Reading the interface of a minibinder for phage tail protein E

The target, phage tail protein E from Paracoccaceae: MAKMNTIQLADPLKTDSGKPITELEIMKPTSGALRGLQLAMLQAQDVNQLAKLLPRITRPALTSDQVWELDPADLAAIANRVSLFFMTRDQLAMIQIEHQPG

The starting binder, 91 residues long: SLSKEEIRKMIDEYLEKLSKANLRIASKYFDGRMARRKEKIKEEGDDEEELLFETEEEYAKRKAKYMKKFRKRNKKKLEELKEELEEALLN

The site is mostly helical. It combines the target's nonpolar Val47, Trp68, Pro72, Leu75 and Ala76 with its acidic Asp65, Asp71 and Asp74, and the binder meets it with helices 1 and 3. All structures and binding outcomes here are predictions, with no experimental measurements behind them. Every swap is made in the binder, on the parent sequence, meaning the best design so far.

1. Q: Tyr14 rests on target Met87, Arg33 hydrogen-bonds to the target backbone at Trp68 and Leu70, and Arg73 forms a salt bridge with target Asp71. Does a mutant with tyrosine 14 to arginine, arginine 33 to alanine and arginine 73 to histidine outperform the parent sequence? A: No, it is predicted to underperform badly, and no reliable complex emerges. Losing aromatic packing and a charge pair could both matter, but the swaps cannot be separated.

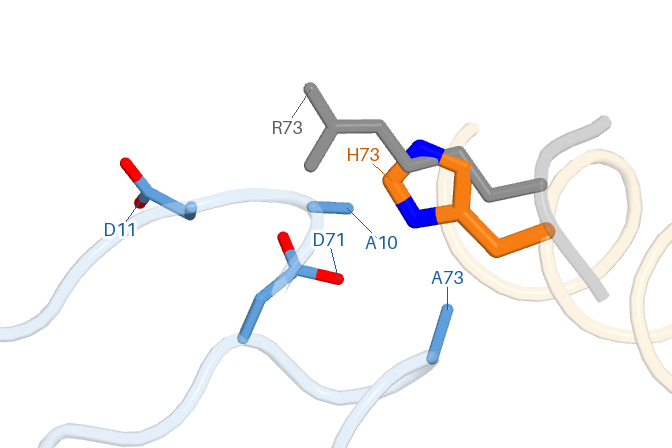
Arginine 73 to histidine, overlaid on the parent's pose near target Asp11 and Asp71, with the old side chain gray, the new one orange and target residues blue. Throughout, dashed lines are the polar contacts of just the one model drawn; the discussion ignores those that don't recur across predictions.

2. Q: How do tyrosine 14 to glutamate and arginine 73 to glutamine, at those same Met87 and Asp71 contacts on the target, affect binding? A: The mutant probably falls far short of the parent sequence, and its placement is uncertain. Glutamate suits a greasy methionine poorly, and glutamine cannot form a salt bridge; either may be responsible.

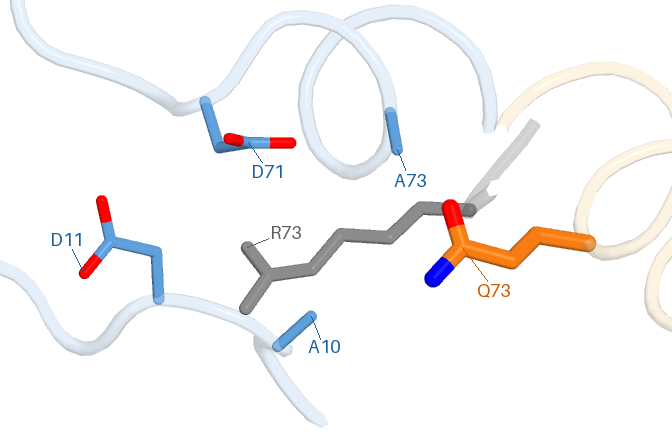
Arginine 73 to glutamine, near target Ala10, Asp11, Asp71 and Ala73.

3. Q: Leu81 and Leu85 both lean on target Leu84. What's the verdict on leucine 81 to valine with leucine 85 to glycine? A: Unfavorable: much weaker predicted binding, with no trustworthy pose. Both swaps remove nonpolar surface, and glycine may also loosen helix 3.

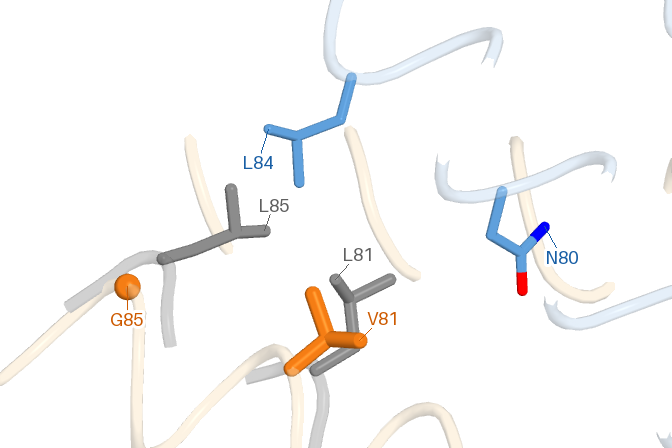
Leucine 81 to valine and leucine 85 to glycine, overlaid on the parent's pose near target Asn80 and Leu84.

4. Q: Ala21 grazes target Gln45, and Lys28 grazes target Val47. Do alanine 21 to leucine and lysine 28 to glutamine improve affinity? A: Yes, predicted affinity is better. Leu21 now packs against Gln45 and Gln28 against Val47, so the pair plausibly fills out a loose edge. This mutant becomes the parent sequence.

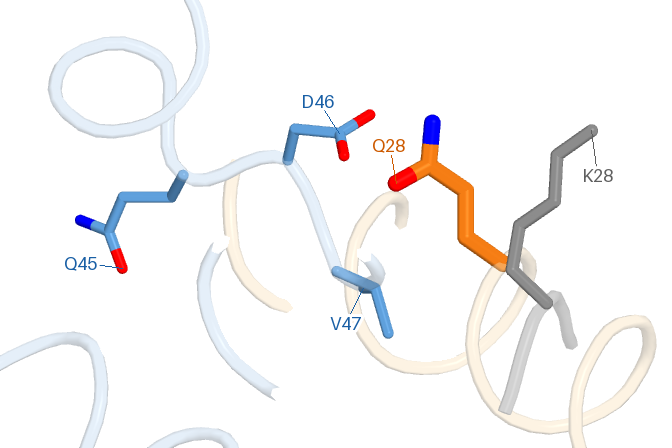
Lysine 28 to glutamine, beside target Gln45, Asp46 and Val47.

5. Q: Ile25 sits against target Gln45 and Val47. Would isoleucine 25 to arginine bind better or worse than the parent sequence? A: Far worse, by prediction. Arg25 hydrogen-bonds to target Gln45 and reaches target Ala79, but binder Asn22 loses its hydrogen bond to target Asn80. Placing a long, charged side chain in this largely nonpolar spot probably costs more than the new bond repays.

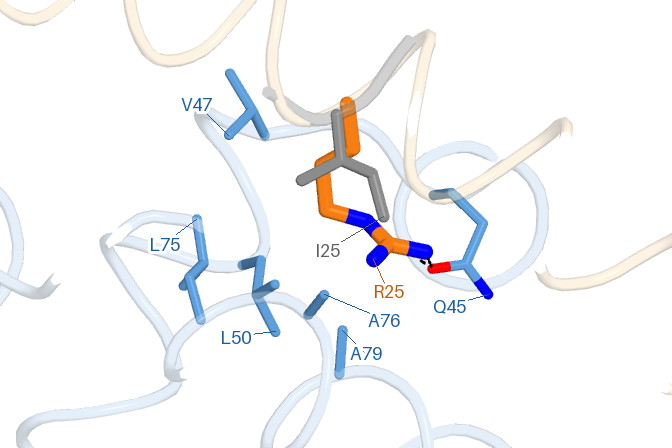
Isoleucine 25 to arginine, among target Gln45, Val47, Leu75 and Ala79.

6. Q: Leu21 touches target Gln45, while Lys77 pairs with target Asp74 and bonds to the backbone of target Gln8. Does leucine 21 to valine with lysine 77 to leucine outperform the parent sequence? A: No, it is expected to do much worse. Val21 keeps its contact, but Leu77 only brushes the target. The lost polar bonds are the likelier cause, though neither swap is tested alone.

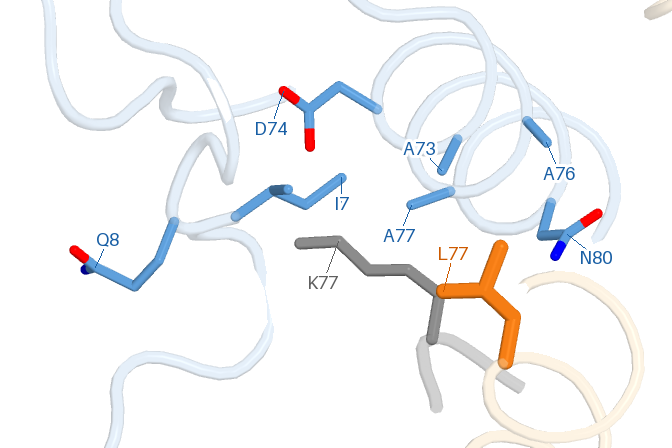
Lysine 77 to leucine, near target Gln8, Asp74 and Ala77.

7. Q: Arg24 bonds to the backbone of target Ala44, Lys69 skims target Asp71, and Phe70 covers target Pro72, Ala73 and Ala76. How do arginine 24 to leucine, lysine 69 to isoleucine and phenylalanine 70 to tryptophan affect binding? A: They probably weaken it greatly. Leu24 and Ile69 make no lasting contact, and Trp70 keeps only Pro72. The larger ring may fit this patch poorly, and the lost hydrogen bond may contribute.

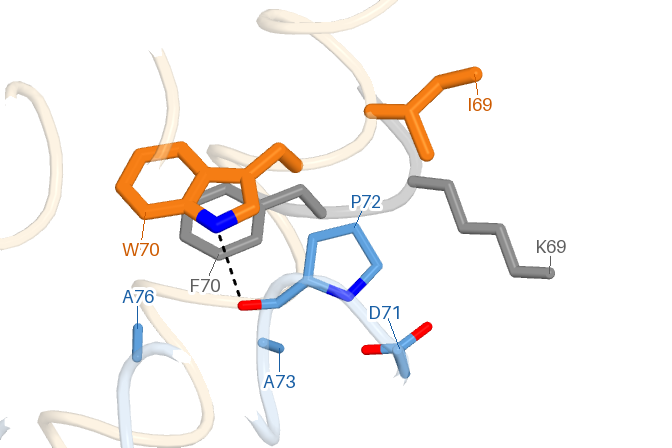
Phenylalanine 70 to tryptophan and lysine 69 to isoleucine, by target Asp71, Pro72, Ala73 and Ala76.

8. Q: Phe70 covers that same patch, while Leu81 now just skirts target Asn80 and Arg81, and Leu85 target Met4. What's the verdict on phenylalanine 70 to tyrosine, leucine 81 to tyrosine and leucine 85 to aspartate? A: Unfavorable: far weaker predicted binding, without a dependable pose. All three add polarity to nonpolar positions, which might disturb helix 3 or its docking.

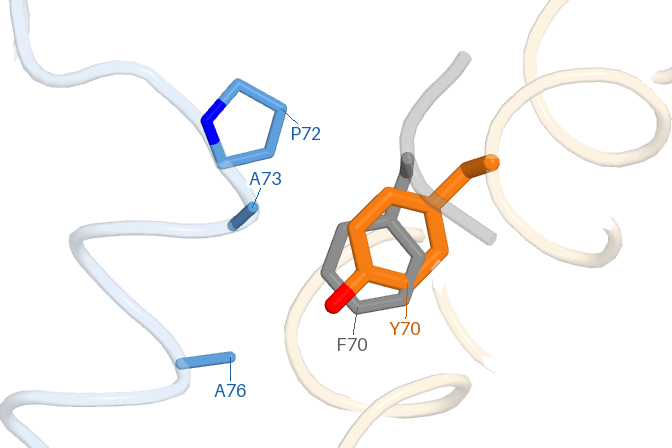
Phenylalanine 70 to tyrosine, by target Pro72, Ala73 and Ala76.

9. Q: Ser19 has no persistent contact with the target. Does serine 19 to glutamate improve affinity? A: Yes, computed affinity is better. Glu19 also stays clear of the target, but binder Leu21, Asn22 and Ile25 gain contacts with target Ala44, Gln45 and Leu75, respectively. Glutamate favors helices more than serine does, so it may act indirectly by steadying helix 1. The swap is carried forward.

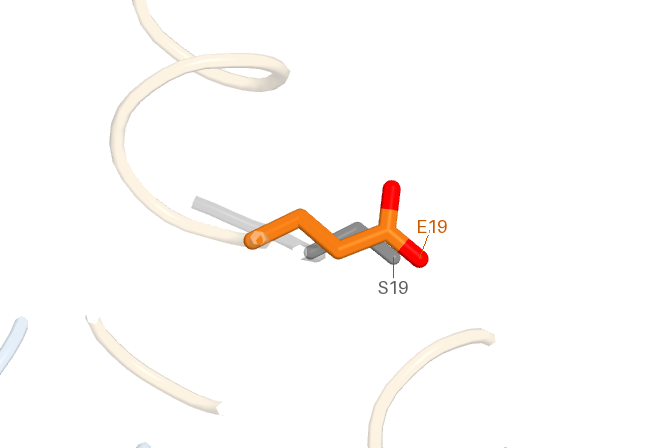
Serine 19 to glutamate, with no target residue close enough to draw.

10. Q: Gly32 lies at the edge of target Trp68, Arg36 touches that ring and pairs with target Asp65, and Phe70 covers target Pro72, Ala73 and Ala76. Would glycine 32 to phenylalanine, arginine 36 to valine and phenylalanine 70 to methionine bind better or worse? A: Much worse, in the model. Phe32 packs against Trp68, but Val36 loses touch and Met70 gives up Ala76. Binder Tyr29 also loses its bond to Trp68's backbone. Crowding at 32 or thinner coverage at 70 could explain the drop.

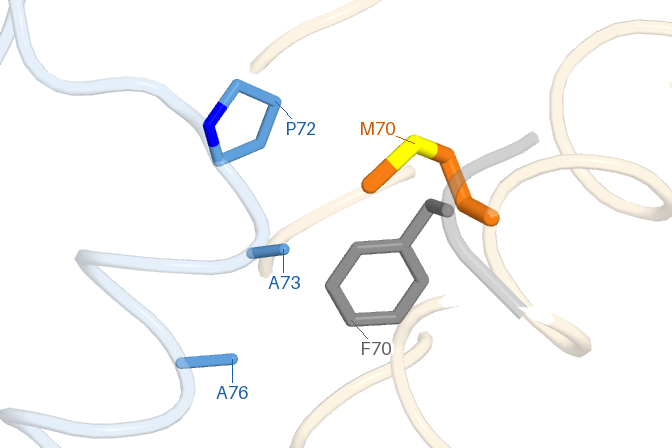
Phenylalanine 70 to methionine, by target Pro72, Ala73 and Ala76.

11. Q: Leu2 contacts target Met94, and Arg73 now bridges target Asp11 and Asp71. Does leucine 2 to threonine with arginine 73 to phenylalanine outperform the parent sequence? A: No, it is predicted to underperform by a wide margin. Thr2 loses contact, Phe73 keeps only target Ala73, and the binder shifts position. A neutral ring cannot offset two acidic side chains, making 73 the stronger suspect.

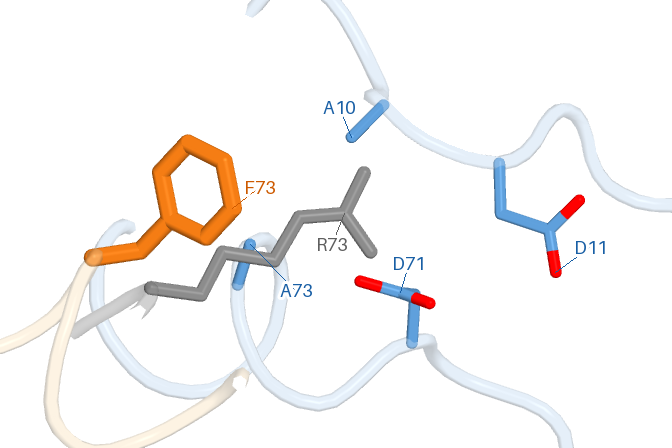
Arginine 73 to phenylalanine, near target Asp11, Asp71 and Ala73.

12. Q: Ile25 contacts target Gln45, Val47 and Leu75, Gly32 grazes target Trp68, and Leu89 rests on target Ile95. How do isoleucine 25 to leucine, glycine 32 to leucine and leucine 89 to phenylalanine affect binding? A: The mutant probably outperforms the parent sequence, and it takes over that role. Leu25 trades Val47 for target Ala76, Leu32 covers Val47 and Trp68, and Phe89 makes no stable contact. Binder Gln28 gains a hydrogen bond to target Asp46. The two leucines plausibly seal the nonpolar surface together.

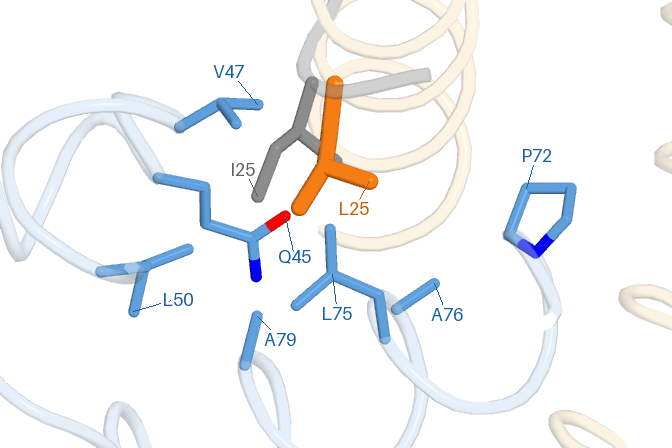
Isoleucine 25 to leucine, among target Gln45, Val47, Leu75 and Ala76.

13. Q: Arg33 lies against target Trp68 and bonds to the backbone of target Leu70. What's the verdict on arginine 33 to alanine? A: Indifferent: no real predicted change, so the parent sequence stays. Ala33 still touches Trp68, and the hydrogen bond appears dispensable here. This hints that the swaps at 14 and 73 mattered more in the first mutant, although its parent differed.

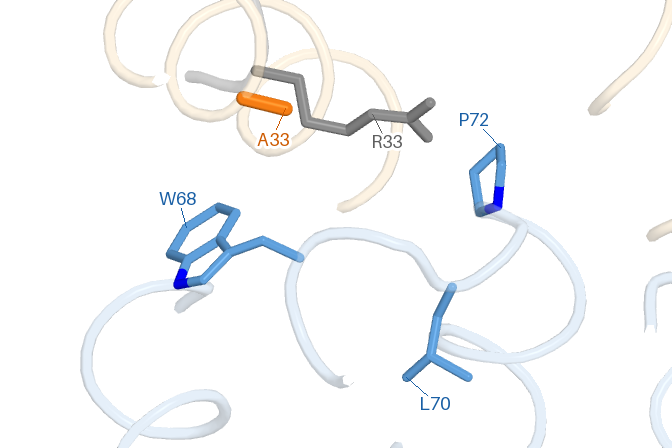
Arginine 33 to alanine, beside target Trp68, Leu70 and Pro72.

14. Q: Tyr14 covers target Leu84 and Met87, Leu25 meets target Gln45, Leu75 and Ala76, and Arg33 contacts target Trp68 and Leu70. Do tyrosine 14 to asparagine, leucine 25 to valine and arginine 33 to tyrosine improve affinity? A: No, predicted affinity is poorer. Asn14 and Tyr33 make only glancing contact, and Val25 no longer reaches Ala76. Since 33 tolerates alanine, reduced packing at 14 and 25 seems the likelier cause.

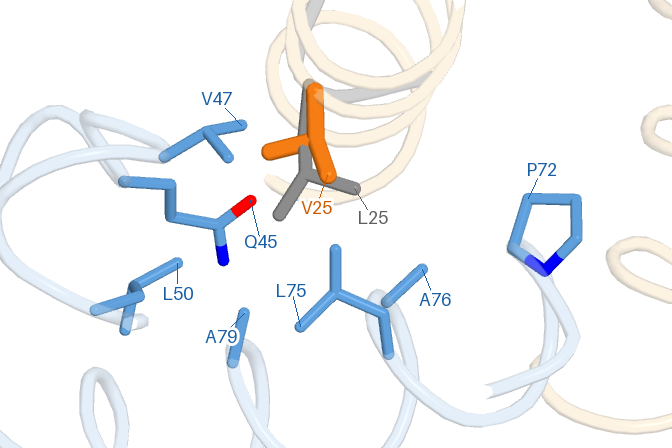
Leucine 25 to valine, among target Gln45, Val47, Leu75 and Ala76.

15. Q: Ala88 has no regular partner on the target. Would alanine 88 to valine bind better or worse? A: Neither; it is modelled as about the same and is not kept. Val88 merely brushes target Met4, probably burying too little surface to matter.

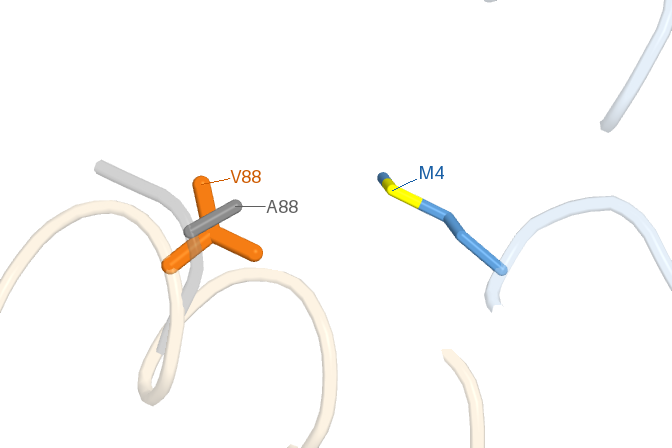
Alanine 88 to valine, near target Met4.

16. Q: Neither Lys17 nor Phe89 holds a contact with the target. Does lysine 17 to isoleucine with phenylalanine 89 to leucine outperform the parent sequence? A: No, they are predicted to perform alike, and the parent stays. Ile17 remains out of contact, while Leu89 regains target Ile95 without evident benefit. This suggests that the gain in mutant 12 came from 25, 32 or both.

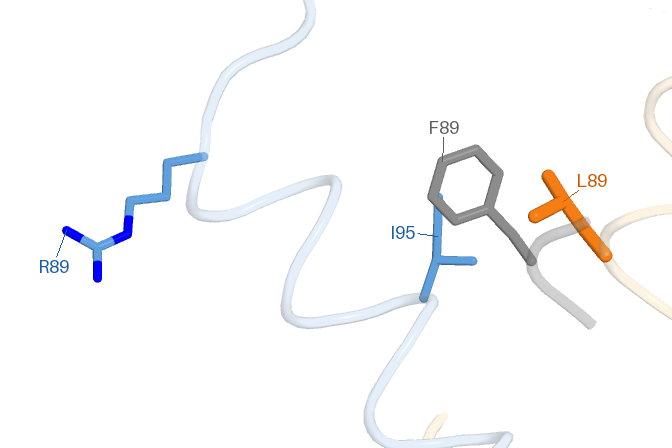
Phenylalanine 89 to leucine, near target Arg89 and Ile95.

17. Q: Lys17 is clear of the target, while Arg36 pairs with target Asp65 and leans on target Trp68. How do lysine 17 to histidine and arginine 36 to serine affect binding? A: The mutant probably matches the parent sequence and is not adopted. Neither new residue keeps a target contact. The salt bridge seems to add little, perhaps because water competes for charges at the rim.

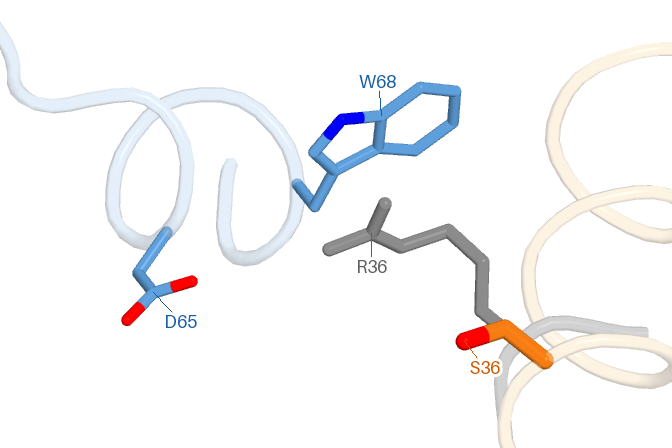
Arginine 36 to serine, near target Asp65 and Trp68.

The best design overall is mutant 12: SLSKEEIRKMIDEYLEKLEKLNLRLASQYFDLRMARRKEKIKEEGDDEEELLFETEEEYAKRKAKYMKKFRKRNKKKLEELKEELEEAFLN

It carries Glu19, Leu21, Leu25, Gln28, Leu32 and Phe89, and is predicted to bind far better than the start, with a confidently modelled interface.

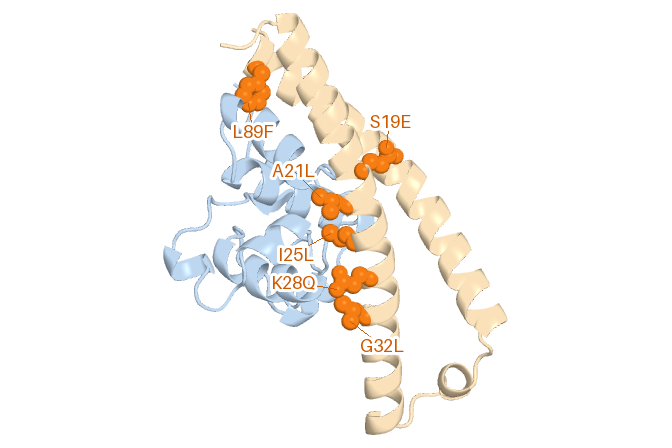
The final complex, with the target pale blue, the binder pale orange and side chains that differ from the start as orange spheres.

For this target, the predictions favor medium-sized nonpolar side chains along binder helix 1: leucines at 21, 25 and 32, spanning target Gln45, Val47, Trp68, Leu75 and Ala76. Gln28 and Asn22 add hydrogen bonds alongside, and Glu19 appears to help indirectly. Binder Tyr29, never swapped, sits centrally and bonds to the target backbone at Val67, Trp68 and Leu70.

The predictions also favor keeping binder Tyr14 on target Leu84 and Met87, Phe70 on target Pro72, Ala73 and Ala76, and positive Arg73 and Lys77 facing target Asp11, Asp71 and Asp74. These four change only in combined mutants, so their individual weights are uncertain.

The clearest thing to avoid is arginine at binder position 25. Removing the charges at 73 or 77, or replacing the leucines at 81 and 85 together, also accompanies large predicted losses. Binder positions 17, 33, 36, 88 and 89 leave more room for choice.